The target is the bacterial ethanolamine utilization protein EutN.

Target sequence: MILARVVGNVFCTIKHPALTGCRLLRVAPENGGPELVAVDIVRAGPGDLVIVQNEGNAARQITGREDIPARQVIVGVVDSIHREA

Starting binder sequence: QRRDFLRRYARFNVAYNSRKGPETVVFKIRFSRTFKRKARNVRRGSGMSKRERRRFFRGMRRTMRDLVEEEGGVLSGRGARRAFLAMEDAMDF

All structures and binding effects described here were computed, not measured.

## Variant 1: T63V

T63V, in the binder's second helix, was predicted to boost binding. Threonine had rested against the target's I51, while valine also reached M1 and I2. The two side chains are similar in shape, so trading a hydroxyl for a methyl probably suited this nonpolar patch. The variant became the baseline.

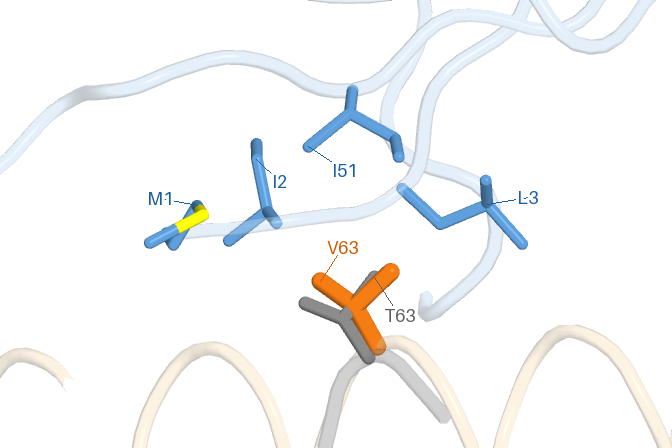
T63V beside target M1, I2, L3 and I51, with the old side chain in gray, the new in orange and target residues in blue. Here and below, any dashes link polar atoms that lie close in one sampled model; the description keeps to bonds found in a majority of the models.

## Variant 2: V25L and S32A

Pairing V25L in the second strand with S32A in the loop after it gave a better predicted binder. Valine had only grazed target residues 81 to 83, whereas the longer leucine packed against I81 and R83. Alanine kept serine's contact with target I41 and its backbone hydrogen bond to V75.

Elsewhere, binder T24 gained packing on target E84 and T34 bonded to the backbone of target I62, while binder R62 lost its bond to target M1. Leucine's reach may have helped, but neither swap was tested alone. Both were carried forward.

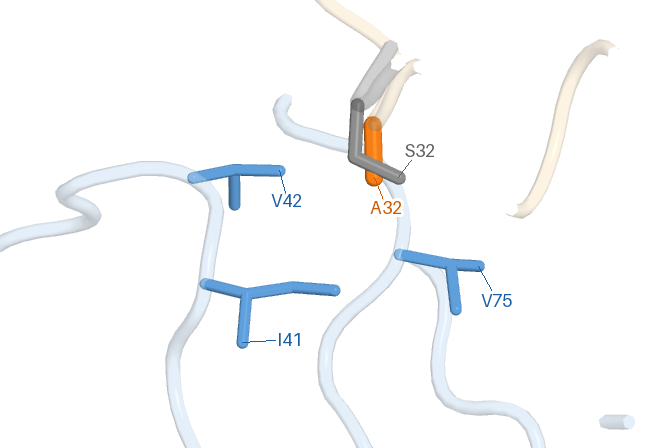
S32A with target I41, V42 and V75.

## Variant 3: K38Y

K38Y, in the first helix, was predicted to boost binding. Lysine had hydrogen-bonded to target Q61. Tyrosine instead lay against A58, Q61 and I62, suggesting that this target helix favored a broad ring over a single polar link. Binder F35 also gained contact with target I62, and binder E52 formed a hydrogen bond to target N57. The swap joined the baseline.

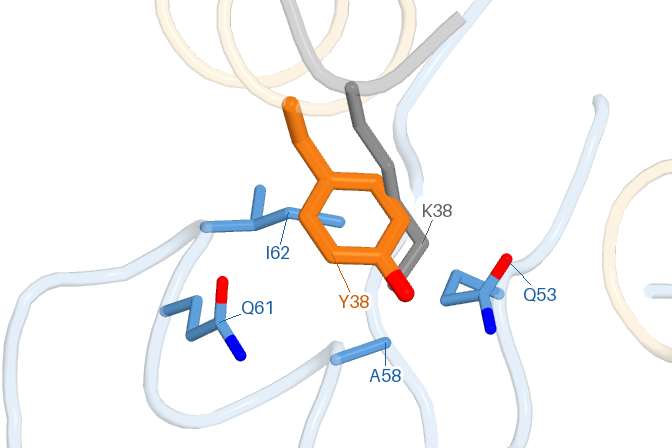
K38Y with target Q53, A58, Q61 and I62.

## Variant 4: T34E and M87L

With T34E in the first helix and M87L in the third, the variant was a poorer predicted binder. Glutamate still touched target I62 but lacked threonine's hydrogen bond to its backbone. Neither residue at position 87 had a lasting target contact. The F35 and E52 contacts gained in variant 3 also disappeared. The missing bond at 34 was a plausible cause, though M87L could have contributed. Neither swap was kept.

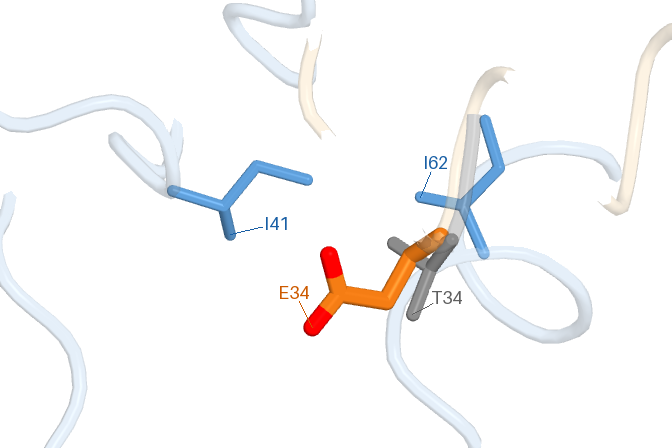
T34E with target I41 and I62.

## Variant 5: Q1H

Q1H, at the binder's N-terminus, left predicted binding about the same. Neither glutamine nor histidine engaged the target consistently, so there was little to gain or lose. The baseline stood.

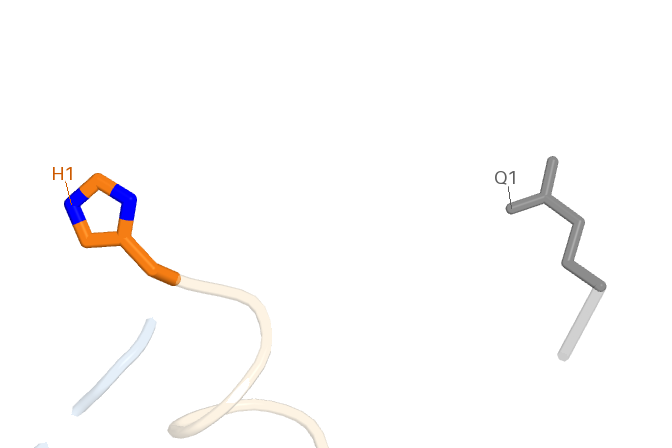
Q1H, with the old binder laid onto the new pose and no target residue near enough to draw.

## Variant 6: T24E

T24E, in the second strand, was predicted to diminish binding. The backbone hydrogen bond to target E84 survived, but threonine's packing against that residue did not, and binder E52 lost its bond to target N57. Placing one carboxylate near another may have been unfavorable. Threonine stayed.

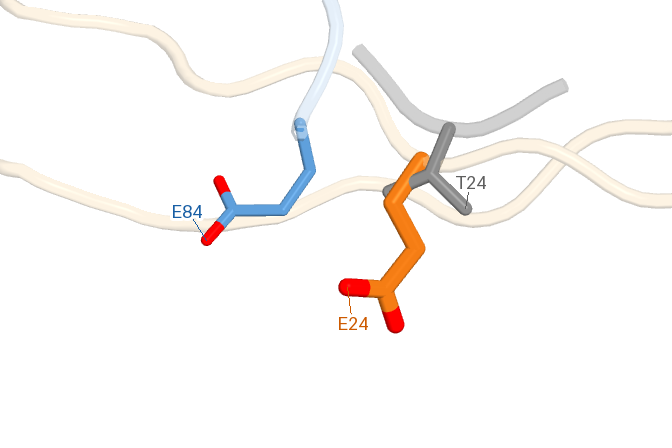
T24E with target E84.

## Variant 7: F12A

The first-strand swap F12A produced a poorer predicted binder. Neither side chain had a stable target contact. Binder R7 and R11 gained salt bridges to target D79 and E84, and Y16 packed on target R83, while binder F31 lost contact with target G76. These changes did not readily explain the result, although the ring may have supported the binder's own fold. The swap was dropped.

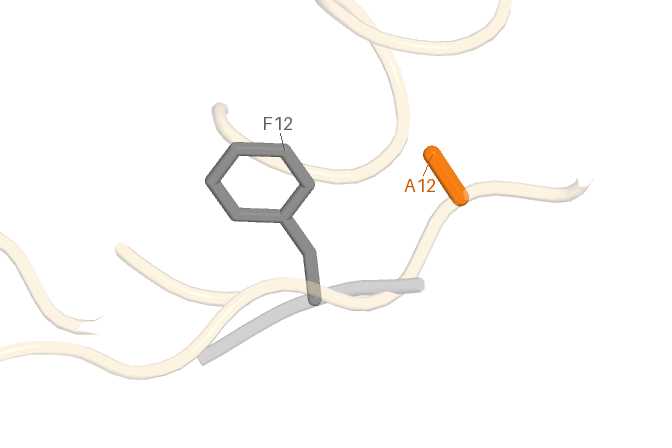
F12A, with the old binder laid onto the new pose and no target residue within drawing range.

## Variant 8: F27V and E70V

Together, F27V in the second strand and E70V in the second helix made little difference to predicted binding. Valine at 27 packed on target I81, as phenylalanine had. Valine at 70 touched target E30, removing a close pairing of negative charges. Binder K28, I29 and L67 added contacts with target D79, G76 and I81, respectively. Both swaps may have been neutral, or their effects may have cancelled. The baseline was retained.

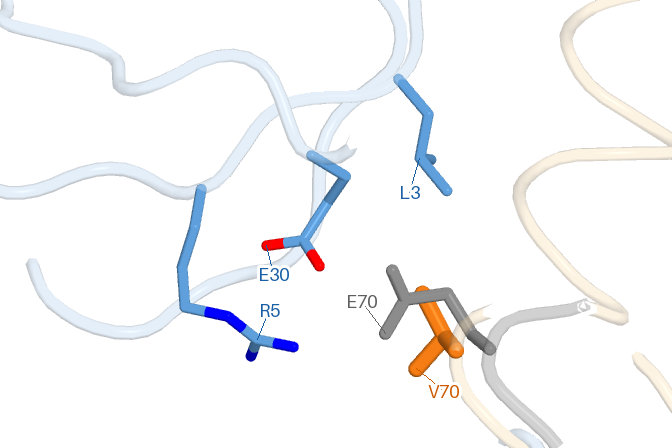
E70V with target L3, R5 and E30.

## Variant 9: Y16A

Y16A, in the first strand, gave a predicted binder on a par with the baseline. Tyrosine's hydrogen bond to target R83 vanished, and alanine made no regular contact. Binder E23 gained packing on R83, while L25 lost its contact with target I81. The hydrogen bond appeared dispensable, but the swap was not adopted.

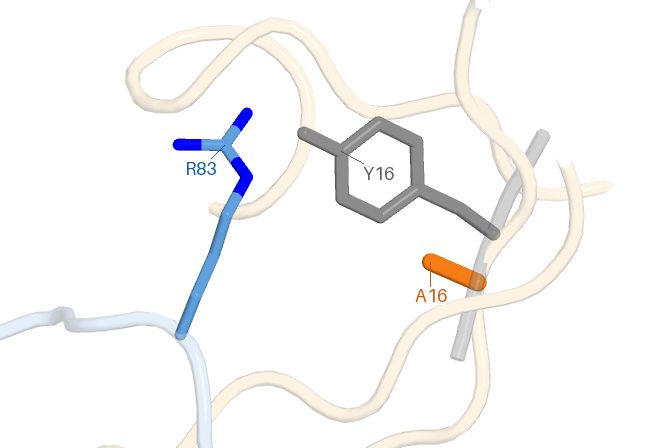
Y16A with target R83.

## Variant 10: I29L

I29L, in the second strand, was predicted to diminish binding. Isoleucine had touched both I51 and V78 of the target, but leucine reached only V78. Binder E52 also lost its bond to target N57. Since the two residues are isomers, shape probably mattered: isoleucine branches closer to the backbone, which also suits a strand. It remained in place.

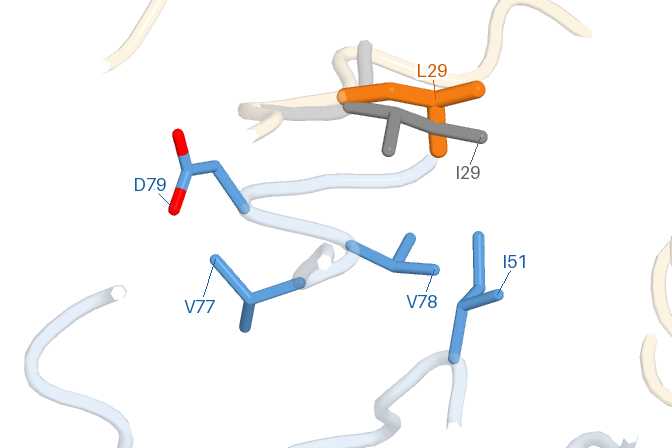
I29L with target I51, V77, V78 and D79.

## Variant 11: V26N

V26N, also in the second strand, made a far poorer predicted binder. Valine had packed against target H82 and paired with its backbone. With asparagine, the complex could not be modelled reliably, so no new contacts could be read. Asparagine favors strands much less than valine and may have unsettled the pairing. It was discarded.

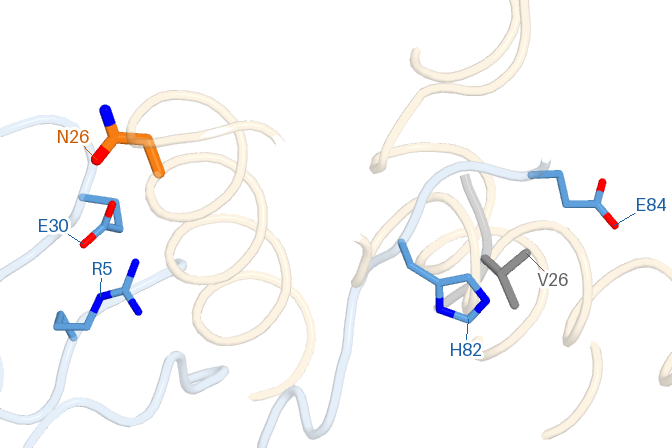
V26N laid onto the earlier design's pose, with target R5, E30, H82 and E84.

## Variant 12: M60I

Swapping M60I into the second helix was predicted to diminish binding. Both side chains packed on target M1, but binder F35 lost contact with target I62. Flexible methionine may have fitted better than branched isoleucine, though the contacts at 60 showed no difference. Methionine was kept.

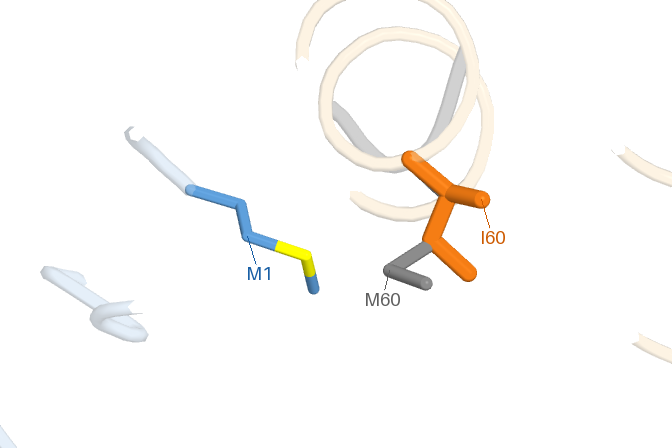
M60I with target M1.

## Variant 13: T34E and G73A

T34E in the first helix, combined with G73A in a loop, yielded a poorer predicted binder. Glutamate again touched target I62 without bonding to its backbone. Alanine brushed target R83, where glycine had made no steady contact. The binder's L25 and E52 lost their links to target I81 and N57. Two similar outcomes with T34E pointed toward that swap, although it was never isolated. The baseline was unchanged.

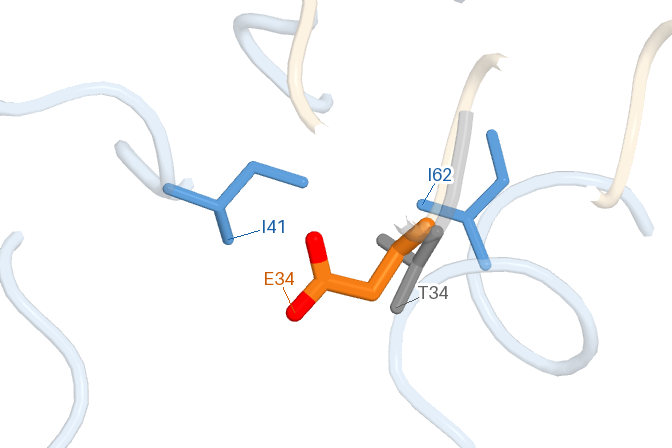
T34E with target I41 and I62.

## Variant 14: V26T and E70V

Predicted binding held roughly level with V26T in the second strand and E70V in the second helix. Threonine kept the backbone bond to target H82 and exchanged valine's packing there for a hydrogen bond to E84. Position 70 lost its charge near target E30 and now touched L49.

Threonine is polar like asparagine but branched like valine, so strand-friendly shape at 26 seemed more important than nonpolar character. Binder E52 lost its bond to target N57 here too, which cautioned against blaming other outcomes on that bond. Neither swap was carried forward.

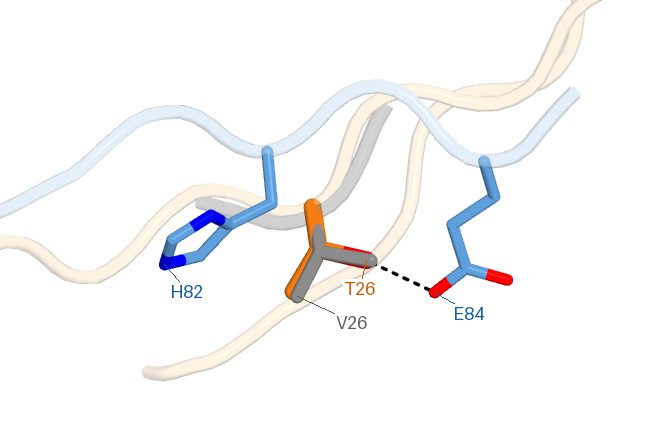
V26T with target H82 and E84.

## Variant 15: F31N and L67A

F31N in the second strand and L67A in the second helix were together predicted to diminish binding sharply. Phenylalanine had covered target I51 and G76, while asparagine only skimmed V75 and G76. Leucine had packed on target L3, while alanine scarcely reached L3 and I81. The bond from binder E52 to target N57 also went. Losing nonpolar bulk at both sites was the likely cause, but their shares could not be separated. Both swaps were rejected.

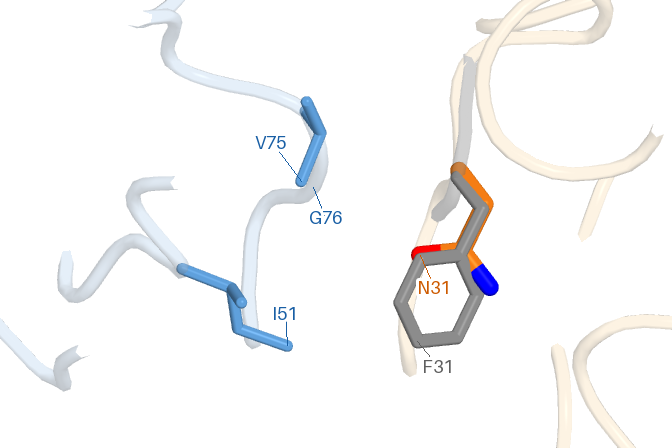
F31N with target I51, V75 and G76.

## Variant 16: F35Y

F35Y, in the first helix, resulted in a poorer predicted binder. Both rings touched target M1, I62 and V75, so the contacts offered no explanation. The added hydroxyl may have been costly to bury among nonpolar neighbors. Phenylalanine stayed.

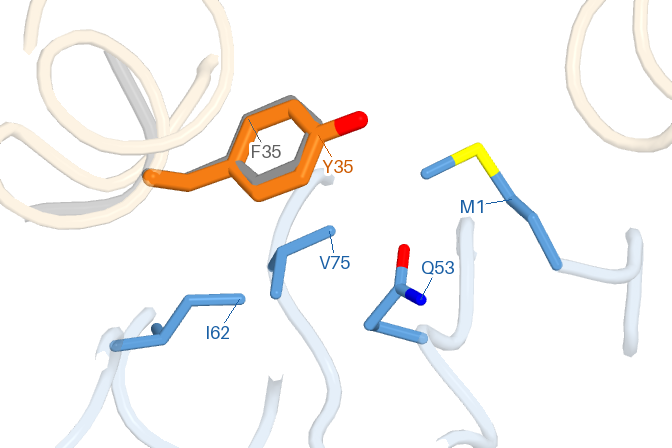
F35Y with target M1, Q53, I62 and V75.

## Variant 17: F56L

The second-helix swap F56L was predicted to diminish binding. Phenylalanine had packed against target M1, which the smaller leucine hardly reached, and binder F31 lost contact with target G76. The site apparently needed size as well as nonpolar character. The baseline kept its ring.

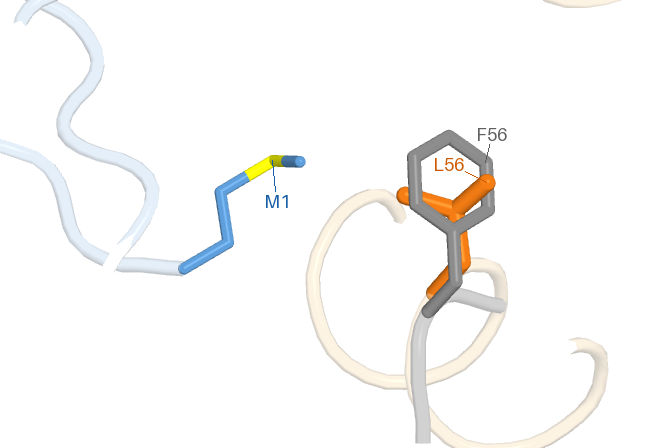
F56L with target M1.

## Variant 18: L25E

L25E, in the second strand, gave a much poorer predicted binder. Leucine had lain against target I81 and R83, but the glutamate variant had no dependable modelled pose. Any attraction to R83 presumably failed to offset placing a charge beside I81. The swap was set aside.

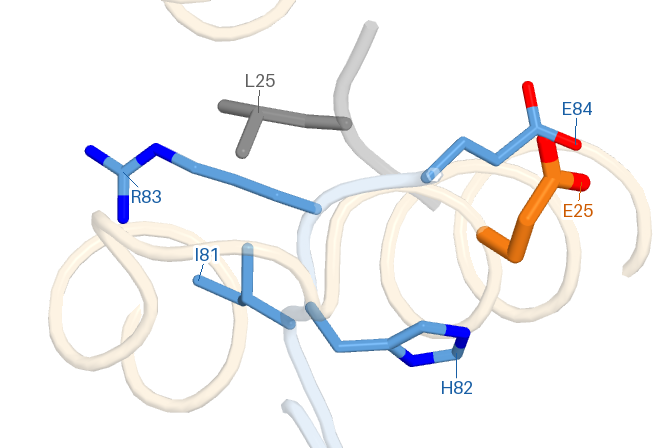
L25E laid onto the earlier design's pose, with target I81, H82, R83 and E84.

## The resulting design

The best design was variant 3, carrying V25L, S32A, K38Y and T63V. It was a far better predicted binder than the start, with a confidently modelled interface.

Final binder sequence: QRRDFLRRYARFNVAYNSRKGPETLVFKIRFARTFKRYARNVRRGSGMSKRERRRFFRGMRRVMRDLVEEEGGVLSGRGARRAFLAMEDAMDF

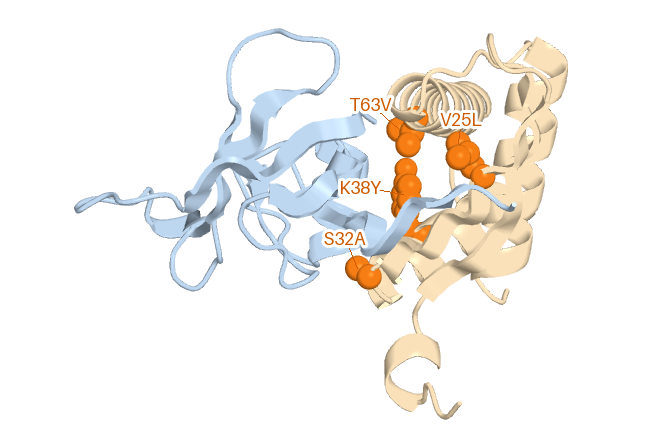
The whole final complex, with the target in pale blue, the binder in pale orange and side chains that differ from the start as orange spheres.

## What EutN wants from a binder

The predictions favored a binder whose residues 24 to 32 paired backbone to backbone along target residues 75 to 84. On that strand, they favored threonine at 24, leucine at 25, valine or possibly threonine at 26, and isoleucine at 29. Binder R30 added a salt bridge to target D79, though it was never varied.

They also favored nonpolar cover over target M1, L3 and I51, supplied by binder F35, F56, M60 and V63, and by F31 and L67, which were tested only together. Against the target helix bearing I62, tyrosine was preferred at 38, and probably threonine at 34. Binder positions 1 and 16 appeared tolerant, as did 27 and 70 in paired swaps.

The predictions argued against glutamate at 24, 25 and probably 34, asparagine at 26, a hydroxyl on the ring at 35, and shrinking the large nonpolar residues at 12 and 56 or at 31 and 67 together. Even conservative swaps at 29 and 60 were disfavored, suggesting that side-chain shape mattered alongside chemistry.